# Editing a minibinder against FMN-dependent NADPH-azoreductase

The target is FMN-dependent NADPH-azoreductase from Alphaproteobacteria.

Target sequence: MTDLKLLTISGSLRKGSYNRKLLAEAVRAFGQAEVIEADLNLPLYDGDLEDAEGIPESVQTLVDQIKAADAVVISSPEYNKGISGVLKNALDWISRVPGSAFKNKPTVVMSANAGRTGGETGQYMVIHCLVPHQAEMLPGPTLCVATAGDEFDENDRLLNERYLKVLNTRMTALRDRVS

Starting binder sequence: GNNSEEENAEYRRVVRFLQSLLRQVRRIYEEYRARGGDPDIIEVYEDALAQMREMLAAFRAKIN

Every structure and binding outcome here is a computed prediction, not a measurement.

## Round 1: D38L+Y45L

Suppose the starting binder takes on D38L+Y45L. Is that an upgrade for binding?

Prediction: No, a large downgrade. Binder D38, in a loop, forms a salt bridge with target K165, while binder Y45, on helix 2, rests against target G140 and P141. Leucine offers neither the charge nor the broad ring, and the variant cannot be placed reliably on the target. Either loss could be responsible. The starting design remains the baseline.

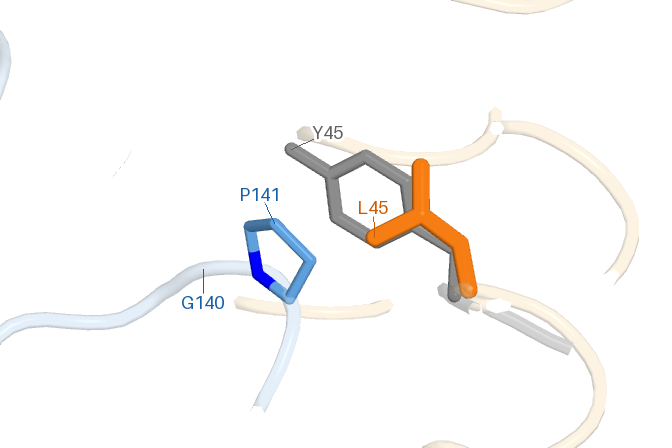
Y45L overlaid on the earlier pose near target G140 and P141, with the old side chain gray, the new one orange and target residues blue. These views use one predicted model apiece and draw its polar contacts as dashes; the text goes by what most predictions agree on, which may be fewer bonds.

## Round 2: D38H+F59V

Briefly, what does D38H+F59V do to binding?

Prediction: Impairs it severely. Histidine, usually uncharged, is a doubtful substitute in binder D38's salt bridge to target K165. Valine is much shorter than binder F59, which reaches from helix 2 to target H128. No dependable bound arrangement emerges, and the two effects cannot be separated. Neither edit is kept.

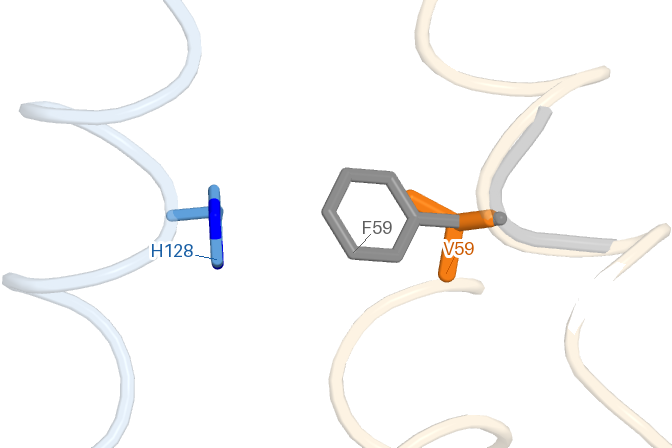
F59V overlaid on the earlier pose, beside target H128.

## Round 3: E10F+Q24M+M52V

What affinity change is expected for E10F+Q24M+M52V?

Prediction: A large decrease. On binder helix 1, E10 has no steady partner and Q24 touches target P139; on helix 2, M52 lies against target Y124. The variant's placement is uncertain. A short, branched valine may fail to reach the tyrosine, though the other edits could also contribute. The baseline stands.

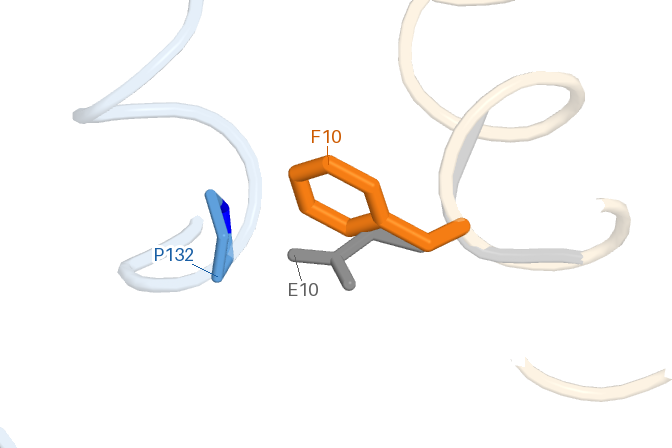
E10F overlaid on the earlier pose, with target P132.

## Round 4: E43W+Y45L+F59S

Can you say whether E43W+Y45L+F59S raises binding?

Prediction: It doesn't; it lowers it sharply. Binder helix 2 gives up the charge that pairs E43 with target R162, along with the rings that meet target G140, P141 and H128. No convincing complex results, and the edits are dropped. Positions 45 and 59 both feature in earlier setbacks, but always alongside another edit.

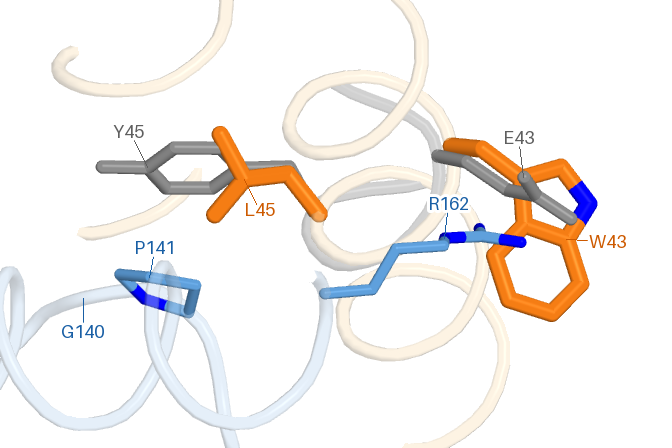
Y45L and E43W overlaid on the earlier pose, with target G140, P141 and R162.

## Round 5: L56I

Suppose someone swaps in L56I. Would binding get an upgrade?

Prediction: Yes, an upgrade. Neither leucine nor isoleucine at this helix 2 position holds a steady target contact, so direct interactions do not explain the gain. Elsewhere, binder L21 picks up target M137, which may reflect a shift in how the binder's helices fit together. L56I joins the baseline.

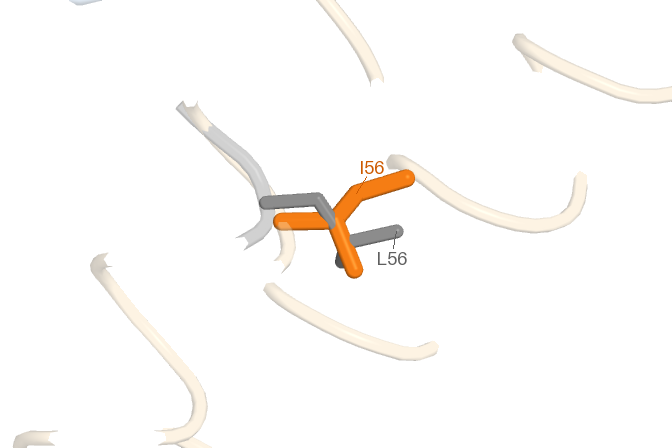
L56I, with no target residue near enough to draw.

## Round 6: M52L

In brief, how does M52L affect binding?

Prediction: Impairs it. Binder residue 52 still touches target Y124, but the contact between binder L21 and target M137 disappears. Leucine is hydrophobic like methionine yet less flexible, so it may sit less comfortably among its present neighbours. The baseline keeps M52.

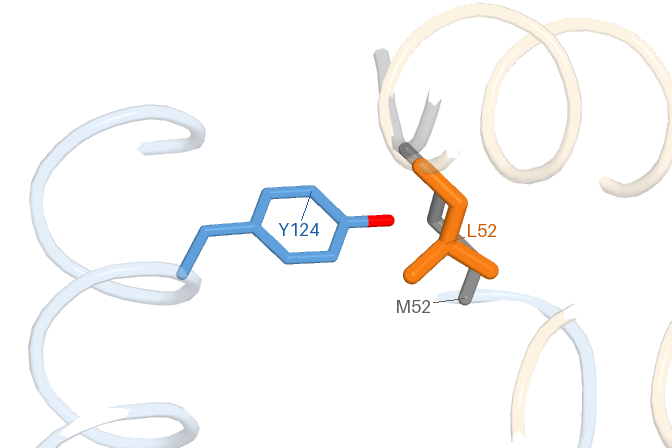
M52L beside target Y124.

## Round 7: V25P+D40Q

How is affinity expected to change with V25P+D40Q?

Prediction: A steep decrease. Binder V25 contacts target P139, and binder D40 forms salt bridges with target R162 and K165. Proline may distort helix 1, while glutamine removes a negative charge from helix 2. Either could explain why the variant has no clear position on the target. Both are discarded.

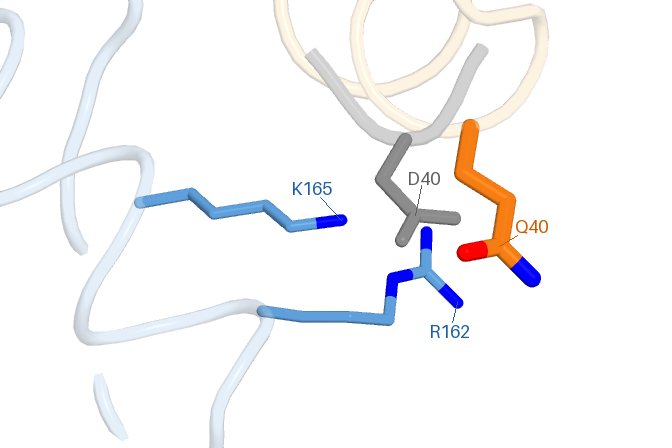
D40Q overlaid on the earlier pose, with target R162 and K165.

## Round 8: A48Q+Q51T+M52L

Does A48Q+Q51T+M52L raise binding?

Prediction: It does. On binder helix 2, A48 offers only a backbone hydrogen bond to target Y124, whereas Q48 bonds to that tyrosine and reaches target T142. Binder Q51 touches target E120 and Y124; T51 leaves the tyrosine but adds a hydrogen bond to the glutamate. Binder L52 stays against target Y124.

Helix 1 also adjusts: binder V14 and F17 gain target H128, and binder L21 gains target Y124, while contacts with target M137 and one with target P139 lapse. Since M52L alone is unfavorable, the polar edits probably drive the gain, though neither is isolated. All three enter the baseline.

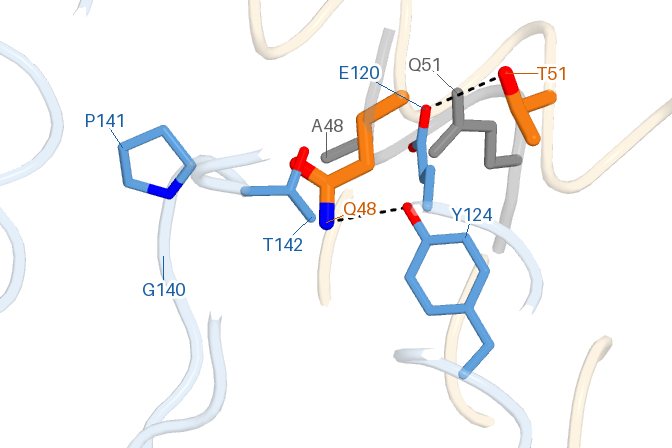
A48Q and Q51T among target E120, Y124, G140, P141 and T142.

## Round 9: Q48I

Imagine Q48I in place. Would that be an upgrade for binding?

Prediction: No, a major downgrade. An isoleucine side chain cannot reproduce binder Q48's hydrogen bond to target Y124, and no trustworthy complex is obtained. This single edit suggests that the polar patch around target Y124 and T142 is a poor home for a bulky hydrophobic group. Q48 stays.

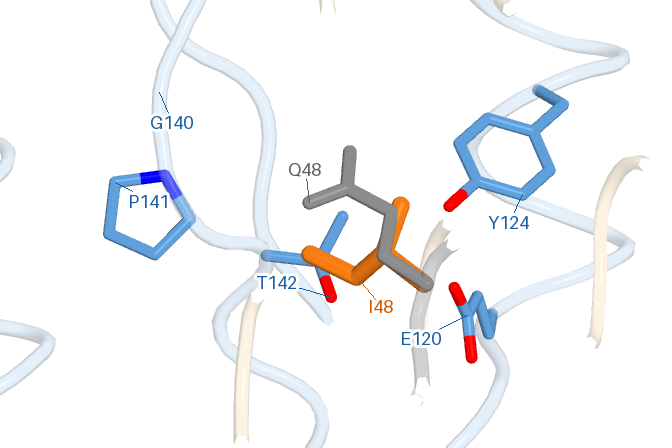
Q48I overlaid on the earlier pose, with target E120, Y124 and T142 among the residues drawn.

## Round 10: Y45D

In short, what does Y45D mean for binding?

Prediction: Impairs it greatly. The ring of binder Y45 covers target G140 and P141, and glycine backbones and proline rings often make good surfaces for aromatic packing. With a small, charged aspartate, the binder's placement becomes unreliable. The tyrosine appears important in its own right, and it is retained.

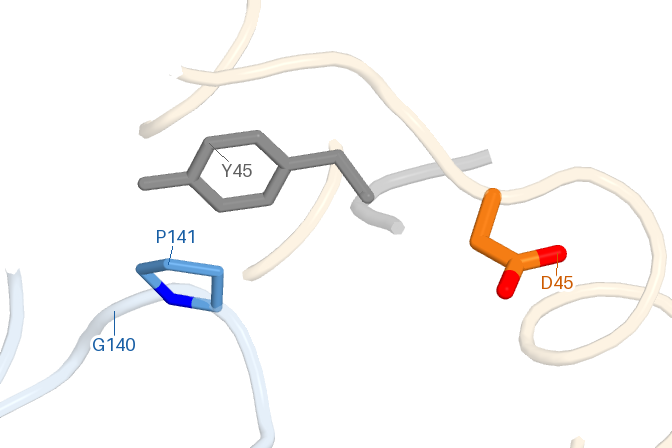
Y45D overlaid on the earlier pose, next to target G140 and P141.

## Round 11: F17R

What is the expected affinity change for the F17R variant?

Prediction: A large decrease. From helix 1, binder F17 nestles against target I127, H128 and V131; arginine keeps only the last. Binder M55 also loses target T121, although binder Q48 gains a hydrogen bond to target T142. A positive charge probably suits this partly hydrophobic patch poorly. The baseline is unchanged.

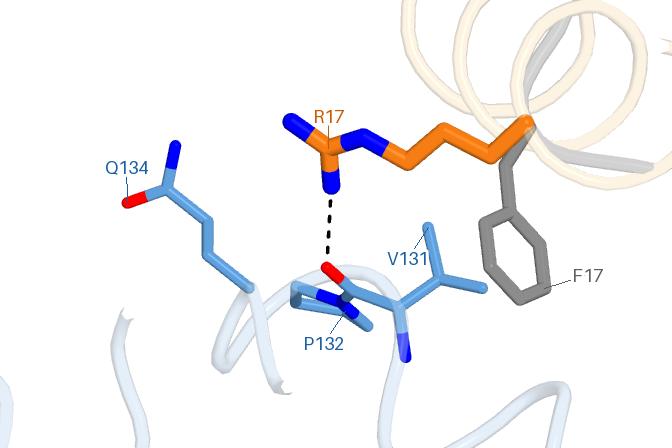
F17R with the old binder overlaid on the new pose, near target V131, P132 and Q134.

## Round 12: D47G

Would you say D47G raises binding?

Prediction: It does. Binder position 47, on helix 2, only grazes target E120 before and after. Binder Q48 gains target P141, while binder V14 loses target H128. Removing a negative charge near the glutamate may ease repulsion enough to outweigh glycine's usual cost in a helix. D47G is carried forward.

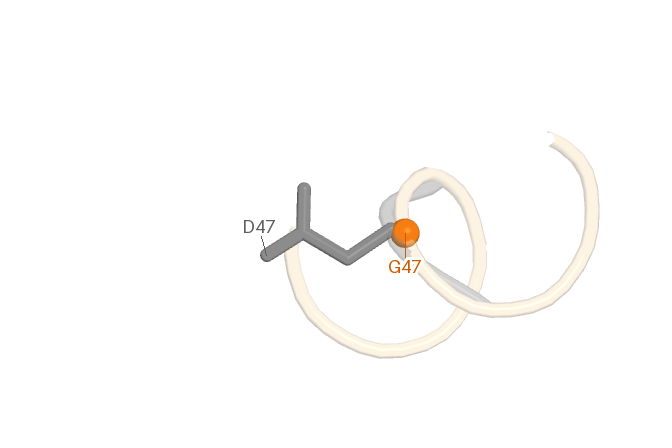
D47G, with no target residue within drawing range.

## Round 13: L18A

Suppose L18A goes in. Is binding upgraded?

Prediction: No, downgraded. Binder L18, on helix 1, just brushes target Y124, and alanine has no steady partner. Binder Q48 and M55 lose target P141 and T121 respectively, while binder V14 gains target M125. The leucine may support the interface indirectly by bracing the helices. It stays.

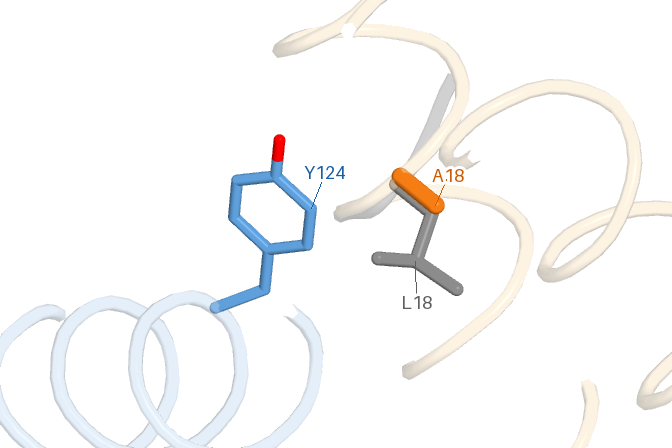
L18A near target Y124.

## Round 14: F17Q+Q48N

Briefly, how does binding respond to F17Q+Q48N?

Prediction: It improves. Binder Q17 gives up the phenylalanine's contact with target I127 but keeps target H128 and V131, adding a hydrogen bond to the histidine. In the baseline, binder Q48 touches target P141 and T142 and bonds to the latter's backbone. N48 loses the proline, keeps the backbone bond and adds hydrogen bonds to target E120 and the T142 side chain.

Amides both donate and accept hydrogen bonds, which plausibly suits both sites. Neither edit can be credited alone, and the pair joins the baseline.

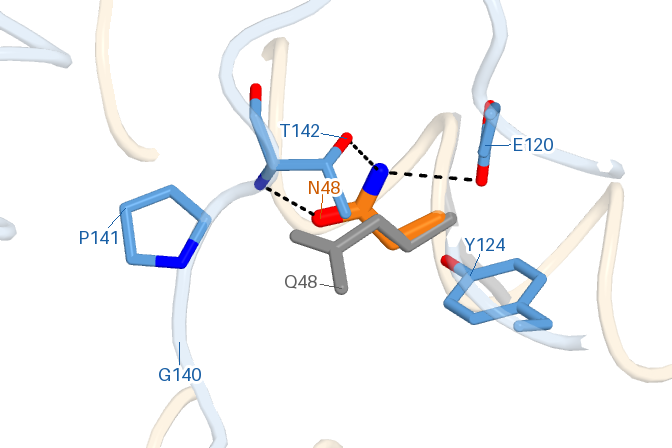
Q48N among target E120, Y124, G140, P141 and T142.

## Round 15: N48S

What change in affinity should we expect from N48S?

Prediction: A decrease. Serine still bonds to the side chain and backbone of target T142 but loses target E120, probably being too short to span both. Binder Q17 and L21 also let go of target H128 and Y124 respectively, and new helix 1 contacts with target V131 and P139 apparently do not compensate. N48 remains.

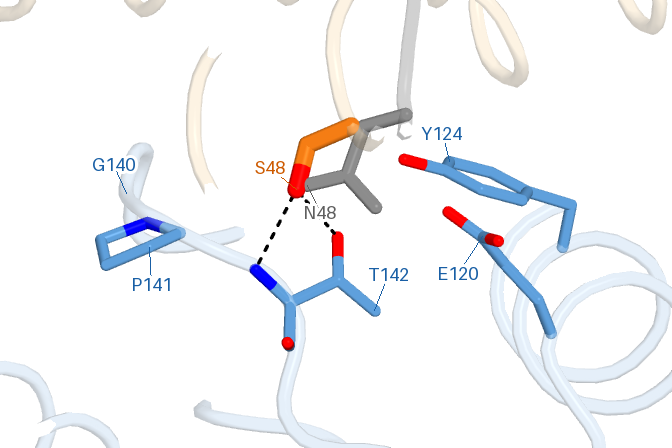
N48S with target E120, Y124, G140, P141 and T142.

## Round 16: V25Y

Can you tell whether V25Y raises binding?

Prediction: It doesn't; binding is about flat. Binder V25 now scarcely reaches target P139. Tyrosine lies against target P139 and G140 and hydrogen-bonds to the glycine's backbone. These contacts do not explain the lack of benefit, a reminder that a fuller interface need not be a better one. The baseline keeps V25.

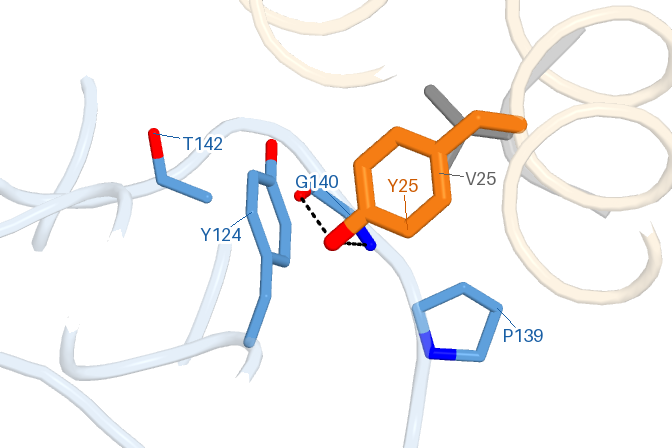
V25Y near target Y124, P139, G140 and T142.

## Round 17: T51I

If someone swaps in T51I, is that an upgrade for binding?

Prediction: No, a severe downgrade. Binder T51 touches and hydrogen-bonds to target E120. Isoleucine is similarly branched but larger and lacks the hydroxyl, so it probably sets a greasy group against a charged one. The variant finds no well-defined fit, and T51 is kept.

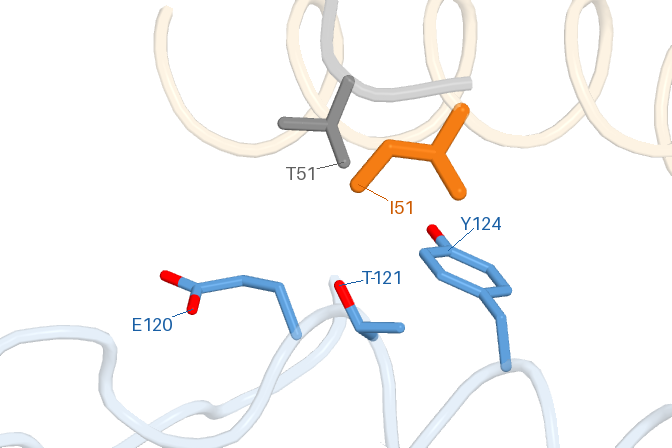
T51I overlaid on the earlier pose, with target E120, T121 and Y124.

## Round 18: D40E+I41L+L52I

What does D40E+I41L+L52I do to binding?

Prediction: Impairs it heavily. Along binder helix 2, D40 pairs with target R162 and K165, I41 fits against target P141, K165 and V166, and L52 meets target Y124. Each edit preserves charge or hydrophobicity, yet the variant cannot be positioned with confidence. Length or branching seems to matter at one or more of these sites. None of the edits is adopted.

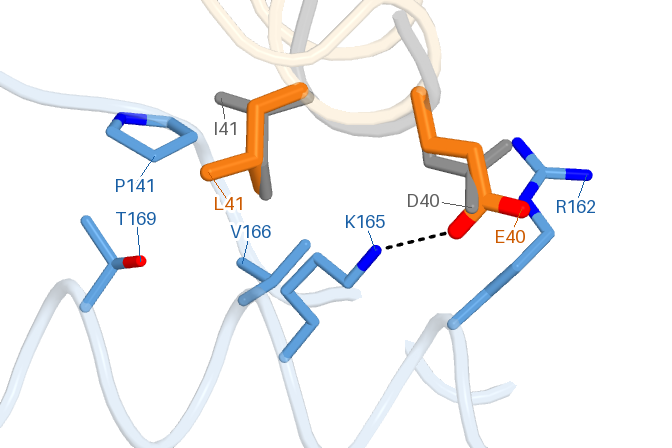
I41L and D40E overlaid on the earlier pose, with target P141, R162, K165, V166 and T169.

## F17Q+D47G+A48N+Q51T+M52L+L56I

The best design overall is the round 14 variant, which carries these edits and is predicted to bind far better than the start, with a confidently modelled interface.

Final binder sequence: GNNSEEENAEYRRVVRQLQSLLRQVRRIYEEYRARGGDPDIIEVYEGNLATLREMIAAFRAKIN

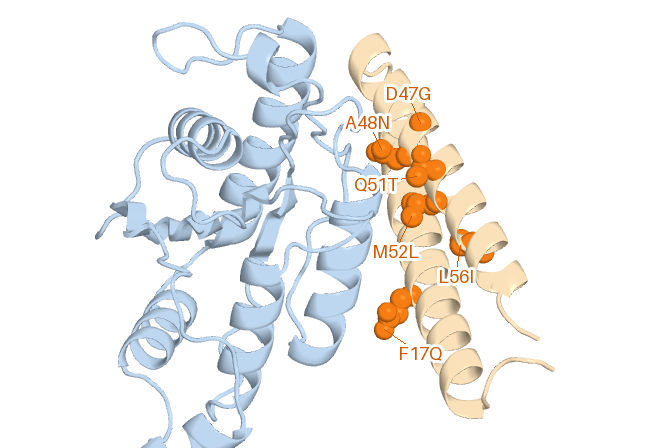
The whole final complex, with the target pale blue, the binder pale orange and side chains that differ from the start as orange spheres.

## What this target wants from a binder

The predictions favor compact hydrogen-bonding side chains in the middle of binder helix 2: N48 linking target E120 and T142, and T51 engaging target E120. Packing flanks this polar center. Binder I41, V44 and the aromatic Y45 gather around target P141, while binder L21, L52 and M55 meet target Y124.

The favored design also sets acidic binder D38, D40 and E43 against target R162 and K165, although none is tested alone. On helix 1, it places an uncharged Q17 against target H128 and V131, with binder Q24 and I28 on target P139. Binder L18, G47 and I56 are preferred to the alternatives tried despite little direct contact.

The predictions argue against isoleucine at binder position 48 or 51, arginine at 17, aspartate at 45, and shortening N48 or L18. Proline within a helix and several conservative swaps at once also merit caution, though that evidence comes only from combined edits.